A binder for this site on a HIT family protein has to cover greasy side chains while also accommodating the histidines and charged groups that lie among them. Covering a nonpolar surface is usually rewarding, but taking water away from a polar group carries a cost unless the binder offers something in its place.

The target's sequence was: MERCIFCEIAAGRAPASVVYEDDEALAFMDIHPVTPGHTLIIPKRHYRNIFGCPPDVAARLMELAAKLANPMRAATGCEGMNLFMAAEAVALQDVWHIHLHLIPRTAGDGFGLRTPEGYPRRAPYEELDEIAAKIRSCLPAPDGGQKGAS

The starting design, a helical minibinder of 80 residues, was: MNYSEEQLKEYAALIRAAFAADPDATAEDAEEYIKVLRAGQVSLWNLYKLFGYWLEAQGITNLTDEEFQEALKKYAKEAQ

Here is the predicted structure of the unmutated complex.
Amino acid sequence: MERCIFCEIAAGRAPASVVYEDDEALAFMDIHPVTPGHTLIIPKRHYRNIFGCPPDVAARLMELAAKLANPMRAATGCEGMNLFMAAEAVALQDVWHIHLHLIPRTAGDGFGLRTPEGYPRRAPYEELDEIAAKIRSCLPAPDGGQKGAS
Amino acid sequence: MNYSEEQLKEYAALIRAAFAADPDATAEDAEEYIKVLRAGQVSLWNLYKLFGYWLEAQGITNLTDEEFQEALKKYAKEAQ
């Protein structure tokens, strides 16, 4: 039994102002828009967020964003756009069904990113290389060397 | 964003209620969100989107701004 509000919207059981729909995905207006035209893109199938989403489903969301960007610019007159996705509470995820925000932007609209104290710190390449190597070590193995290992 | 102590208590109660109603959210998710709120890193946009979809899930739609504020105060009192 589906009780997720975005699943209900995808099934047509809850209201939404739909911009685009196909068998796999839906784009609709956010009900508390940051700016006029703030749009959400979701898969119809339920995935919690990017950490639990099949890559091809996540790619489809970005493909739709690219298709909608110029129509949204033409319709809203925006000067730019932010694409935004929150995964987990620490990143302020609010609905636990993966969704991509498309936020039309104009100068002075009051929206913006907050940076931590001490920004802009330039990180030395030694630090960057260490972090990059750590991420690479967690990528899926290309052969069977790590299969079945802890 | 700086919220009053009363606002922080109200928003915390609403966050707990909203996440309890979402099948994929946990009580731990709610507490982590509240930590970010108390650190001053949650805007009204974040809260209103969260609470708006929570009310939509209950069939409460098309509220004026005043009706929305009244509903939040009512639910915050009931959740506490």

All structures and effects on binding described here were computed by a predictive model, and none was measured at the bench. In each round, a script made mutations in the template, meaning the best design so far.

Round 1 paired F19W in the binder's first helix with E32R in its second. Phe19 had rested against the target's Trp96, and Glu32 against its Ala89. The calculation disfavored the pair. Trp19 reached target Asp94 as well as Trp96, while Arg32 only grazed the surface. The binder's Asp22 lost its hold on Trp96, suggesting that the larger ring disturbed the neighboring loop.

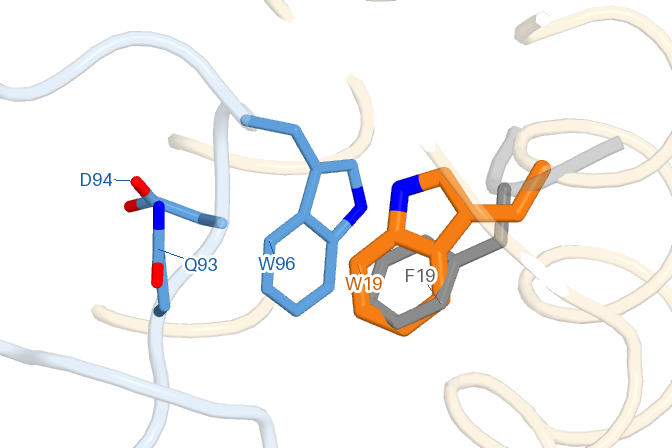
F19W near target Gln93, Asp94 and Trp96, with the old side chain in gray, the new one in orange and target residues in blue. Only one of the repeated predictions is pictured each time, with dashes for its possible hydrogen bonds; the text goes by what most predictions agree on, which may be fewer bonds.

Round 2 introduced G52P in the third helix and F68V in the fourth. Gly52 had brushed target Ile31 and His32, and Phe68 had leaned on His32. This was a far poorer predicted binder, with no reliable placement on the target. Proline inside a helix breaks its backbone hydrogen bonding, a plausible cause, although losing the aromatic ring may also have mattered.

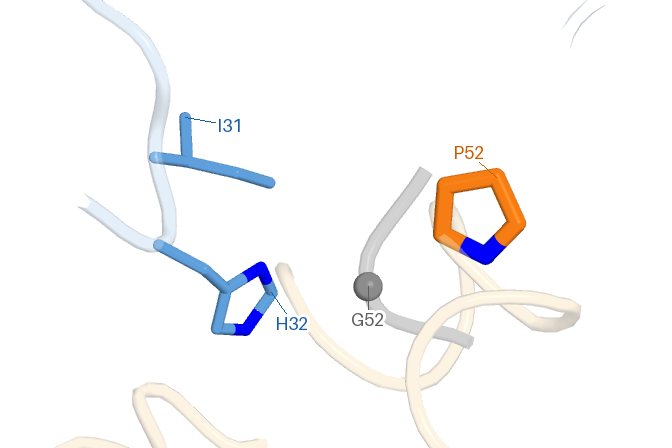
G52P beside target Ile31 and His32.

Round 3 combined D22E and Y48F. In the binder's first loop, Asp22 had touched target Trp96 and hydrogen-bonded to its backbone, while Tyr48 in the third helix lay against target His32. The variant was disfavored. Glu22 lost that hydrogen bond, perhaps because its longer side chain misplaced the carboxylate. Phe48 retained only a backbone hydrogen bond to His32, and the binder's Lys49 lost its polar links to target Asp94 and His99.

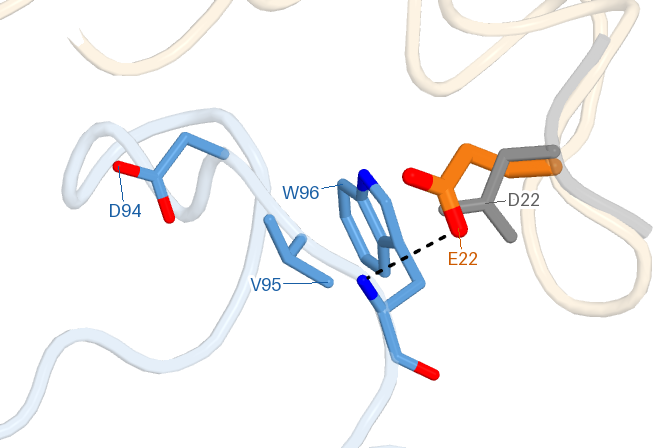
D22E with target Asp94, Val95 and Trp96.

In round 4, F19M replaced the ring next to target Trp96, and A57L enlarged a third-helix residue touching target Ile5. A poorer predicted binder resulted. Met19 still met Trp96, and Leu57 kept Ile5 while adding contact and a backbone hydrogen bond with target Arg3. These contacts do not explain the decline, though flexible methionine may be an imperfect substitute for a flat ring.

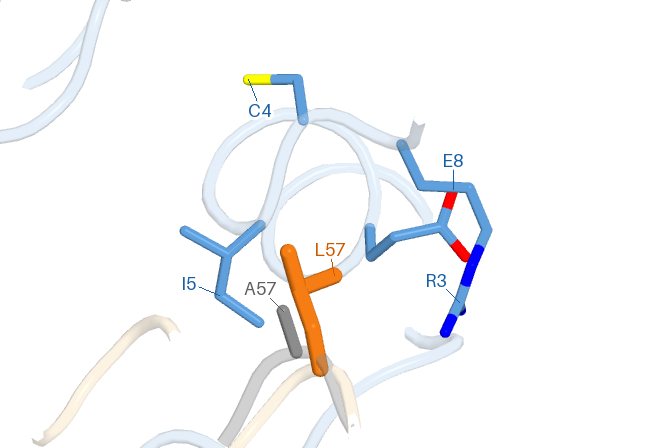
A57L among target Arg3, Cys4, Ile5 and Glu8.

Round 5 tried Y33I/F68W. Tyr33 in the second helix had covered target Ala89 and Leu92, and Phe68 had met target His32. The calculation strongly disfavored the variant and found no dependable bound arrangement. Isoleucine may have been too short to replace tyrosine, or tryptophan too bulky beside His32.

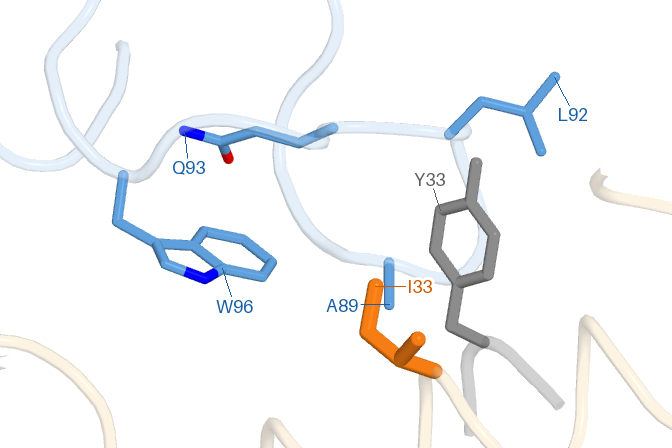
Y33I near target Ala89, Leu92, Gln93 and Trp96.

Round 6 brought V36I/Y53L. Val36 in the second helix had touched target Val90 and Leu92. From the third helix, Tyr53 had nestled among target Ile5, Phe6, Ile31, Leu40 and Val95, hydrogen-bonding to the Ile31 backbone. The result was a much poorer predicted binder whose position was uncertain. Leucine has neither the reach nor the hydroxyl of tyrosine, which probably mattered in this pocket, although V36I may have contributed.

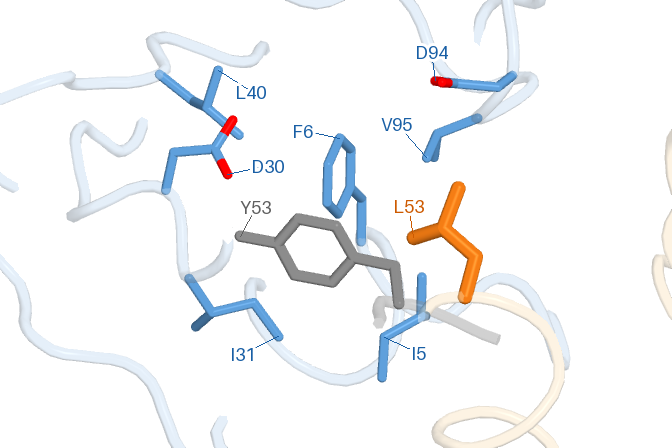
Y53L amid target Ile5, Phe6, Ile31, Leu40 and Val95.

Round 7 made G52T/A57L in the third helix, where glycine had skimmed target Ile31 and His32 and alanine had met target Ile5. The combination was disfavored. Thr52 fitted against both its neighbors and hydrogen-bonded to His32, and Leu57 again reached target Arg3. However, the binder's Tyr48 lost its backbone bond to His32, and its Lys49 lost the salt bridge to target Asp94. The added bulk may have shifted the helix, trading old interactions for new ones.

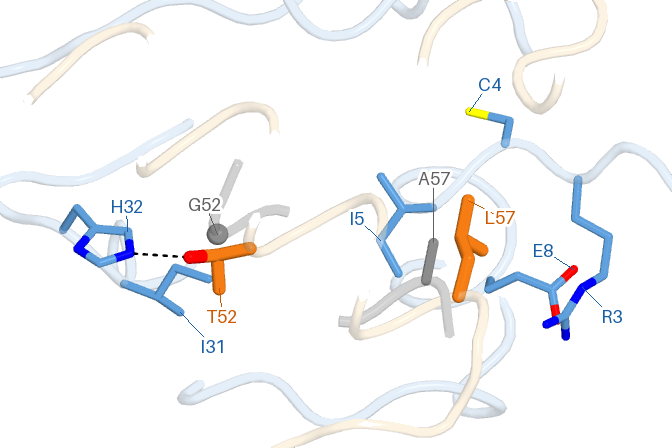
A57L and G52T with target Arg3, Ile5, Ile31 and His32.

Round 8 tested A17L/K49E. Ala17 in the first helix had no consistent target contact. Lys49 in the third had lain against target Asp30, Leu40 and His101, with a salt bridge to Asp94 and a hydrogen bond to His99. The calculation favored this design, and it became the template. Leu17 made no lasting contact either, while Glu49 gave up the lysine's bonds and put negative charge near both aspartates. The contacts do not account for the gain. Leucine might have stabilized the binder's own fold, but neither mutation was tested alone.

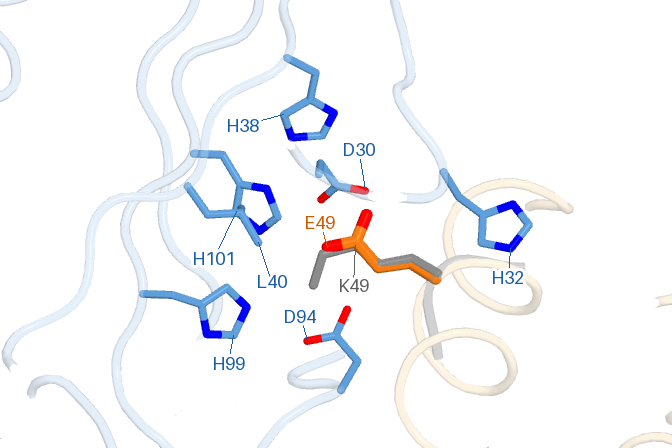
K49E facing target Asp30, Leu40, Asp94, His99 and His101.

Round 9 applied F19A/Y53H to the new template, changing the ring beside target Trp96 and the tyrosine in the pocket around target Ile31. This was heavily disfavored. Ala19 lost steady contact with the target, and His53 kept only target Phe6 and Val95, without the bond to the Ile31 backbone. Uncovering nonpolar surface in both places was the likely cost.

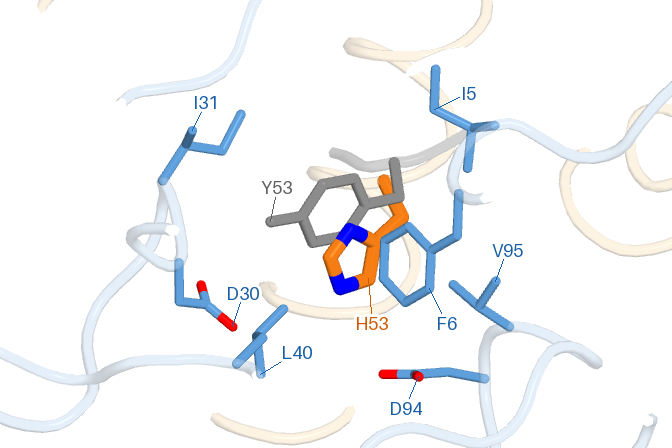
Y53H among target Ile5, Phe6, Ile31, Leu40 and Val95.

In round 10, V36I/E49A altered the valine on target Val90 and Leu92 and the glutamate near target Asp30 and Asp94. It gave a poorer predicted binder. Ile36 kept the valine's partners, whereas Ala49 made only glancing contact with target His32 and Asp94. Removing the apparent repulsion was thus not enough to help, possibly because alanine left a gap or isoleucine fitted less comfortably.

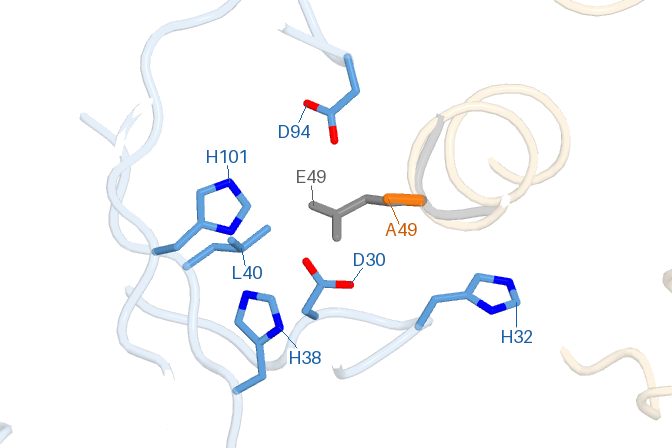
E49A near target Asp30, His32 and Asp94.

Round 11 placed phenylalanines through E32F/G52F. Glu32 had been lying on target Ala89 and Val90, and Gly52 was just within reach of target Ile31 and His32. The calculation strongly disfavored the pair and could not settle on a complex. Crowding at position 52 would fit the earlier threonine result, though E32F cannot be excluded.

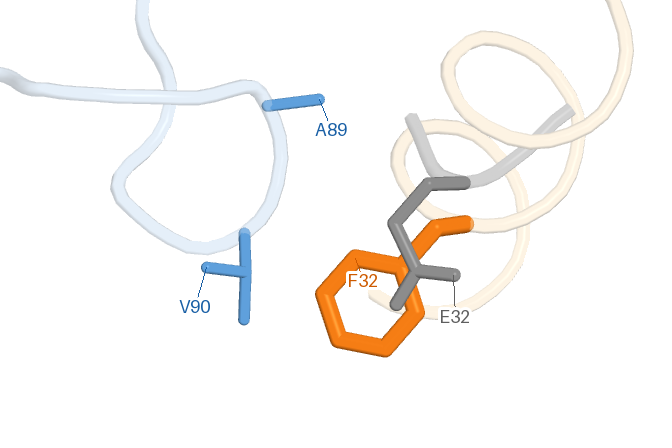
E32F beside target Ala89 and Val90.

Round 12 changed the third helix with W45F/Y48T. Trp45 had spanned target Val34, His38, Phe84 and Phe111, and Tyr48 had rested on target His32. The design was a poorer predicted binder. Thr48 still touched His32, but Phe45 held only Val34 and Phe84, suggesting that the smaller ring underfilled this pocket.

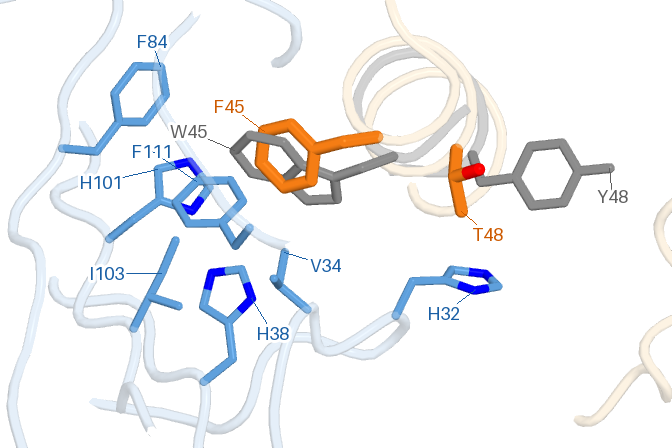
W45F and Y48T with target His32, Val34, His38, Phe84 and Phe111.

Round 13, V36Y/E49S, returned to the valine against target Val90 and Leu92 and the glutamate by target Asp30 and Asp94. The calculation was essentially indifferent, so the template stayed. Tyr36 kept Val90 and exchanged Leu92 for target Ala89, and Ser49 hydrogen-bonded to Asp94, although the binder's Leu50 lost contact with that aspartate. Gains and losses may have cancelled.

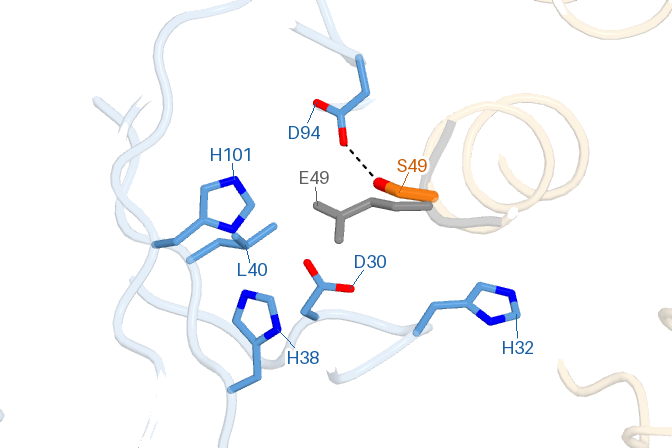
E49S close to target Asp30, Asp94 and His101.

Round 14 used E49D/F68Y, shortening the acid near target Asp30 and Asp94 and adding a hydroxyl to the ring on target His32. The outcome was a far poorer predicted binder with no trustworthy bound structure. Aspartate suits helices less than glutamate and has less freedom to turn its charge away, but the new hydroxyl could also have been responsible.

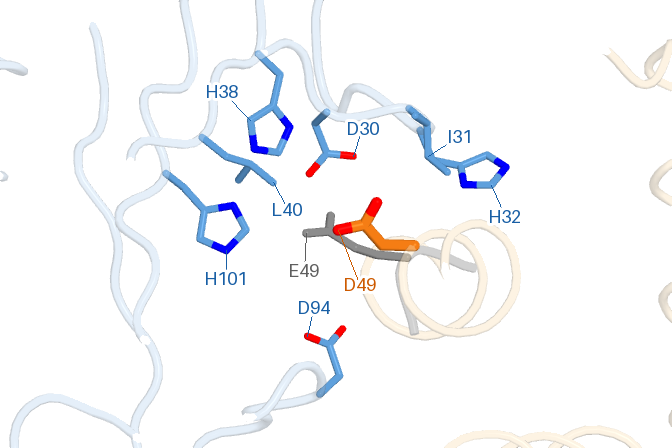
E49D with target Asp30, His32 and Asp94.

Round 15 made D22I/D29E. Both binder aspartates had flanked target Trp96, with Asp22 bonding to its backbone and Asp29, in the second helix, forming a salt bridge to target Arg48. The pair was strongly disfavored, and the model could not place it with confidence. Isoleucine cannot make a side-chain hydrogen bond, and the longer glutamate may have spoiled the salt bridge's geometry.

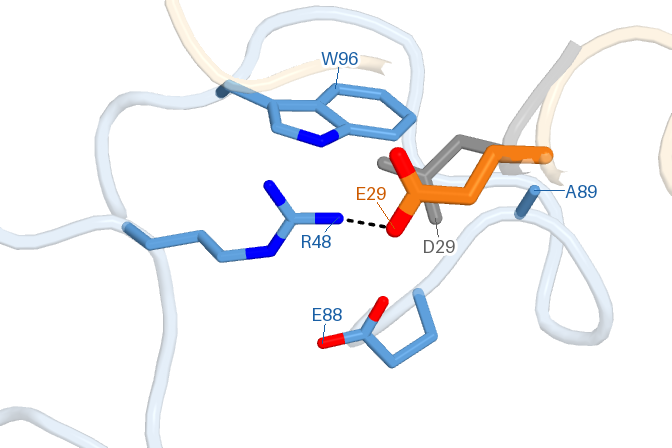
D29E near target Arg48, Glu88, Ala89 and Trp96.

In round 16, F19H/V36W replaced the phenylalanine on target Trp96 and the valine on target Val90 and Leu92. A much poorer predicted binder emerged, without a reliable interface to inspect. Histidine may have been too polar a partner for Trp96. Tryptophan might also have fitted badly, although the tolerated Tyr36 variant argues against a simple ban on large rings there.

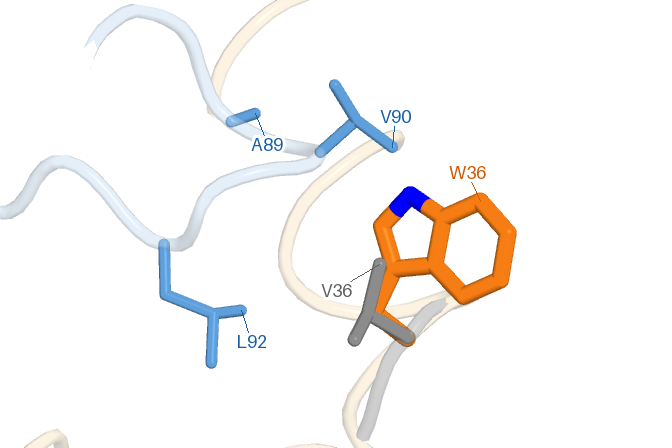
V36W beside target Ala89, Val90 and Leu92.

Round 17 introduced D29F/V36G in the second helix, where Asp29 had paired with target Arg48 and Val36 had covered target Val90 and Leu92. The calculation disfavored it by a wide margin and left its docking unresolved. Phenylalanine cannot form the salt bridge, and glycine both removes nonpolar surface and tends to loosen helices, so either could have done the damage.

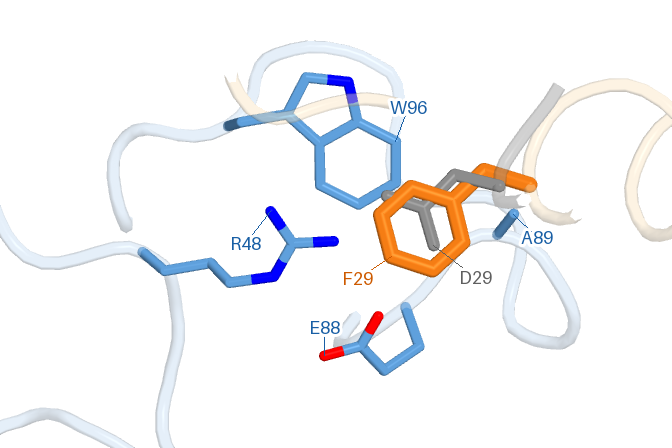
D29F among target Arg48, Glu88, Ala89 and Trp96.

Round 18 tested N46Q/W54F in the third helix. Asn46 had touched target Leu92, while Trp54 had no persistent target contact. This was a better predicted binder and became the template. Gln46 still met Leu92, and Phe54 likewise lacked a steady target partner, so the contacts leave the gain unexplained. Glutamine's greater preference for helices, or a better fit of phenylalanine within the binder, could have helped.

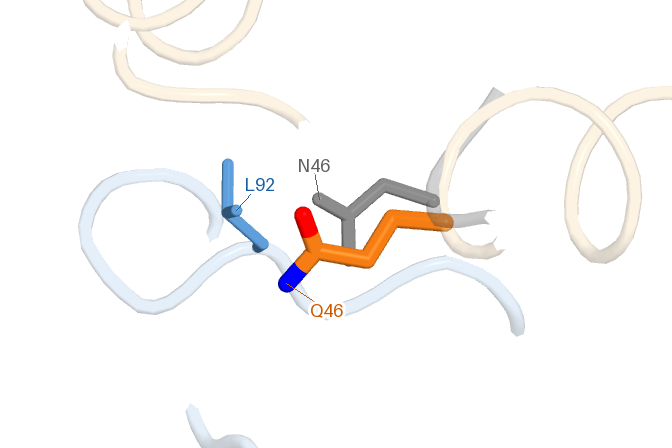
N46Q next to target Leu92.

Round 19 combined A25V, at a loop residue touching target Trp96, with E56Q, at a third-helix residue lying on target Ile5 and Ile31. The calculation strongly disfavored them. Gln56 lost Ile31 but hydrogen-bonded to the backbone of target Pro15. Val25 stayed on Trp96, yet the binder's Asp22 lost its grip there and its Pro23 left target Arg3, as though the branched side chain had pushed the loop aside.

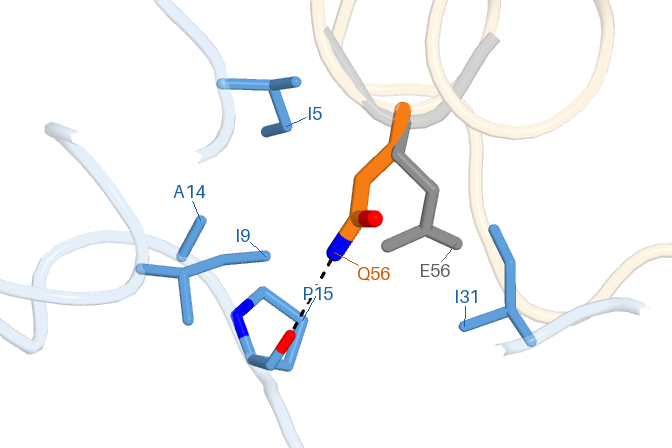
E56Q with target Ile5, Pro15 and Ile31.

The best design overall came from round 18 and carried A17L/N46Q/K49E/W54F. It was a far better predicted binder than the starting design, with a confidently modelled interface.

Its sequence was: MNYSEEQLKEYAALIRLAFAADPDATAEDAEEYIKVLRAGQVSLWQLYELFGYFLEAQGITNLTDEEFQEALKKYAKEAQ

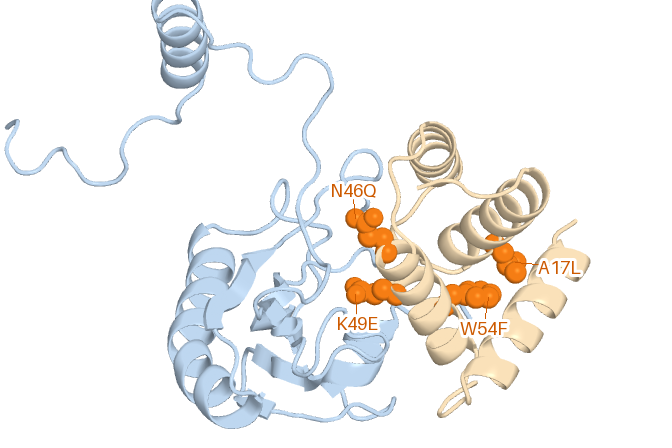
The whole final complex, with the target in pale blue, the binder in pale orange and side chains that differ from the start as orange spheres.

Because mutations came in pairs, the preferences of single positions remain inferences. The predictions favored large aromatic anchors on the binder: Trp45 in the pocket around target Phe84, Tyr53 in the nonpolar pocket with a bond to the target's Ile31 backbone, Phe19 against target Trp96, and Phe68 against target His32. Around Trp96 they also favored compact binder residues, with Asp22 for the backbone hydrogen bond, Ala25 for a close fit and Asp29 for the salt bridge to target Arg48. The binder's Tyr33 and Val36 supplied nonpolar cover for the target loop from Ala89 to Leu92.

Binder position 49 did not need a positive charge despite its acidic neighbors, since designs with glutamate or serine fared well, though those with alanine or aspartate did not. The predictions argued against shrinking the anchors, replacing the binder's Gly52, crowding its first loop or introducing helix-breaking residues. They favored designs that preserved the anchors and changed residues beside or away from them, and extra contacts alone were no guarantee of better predicted binding.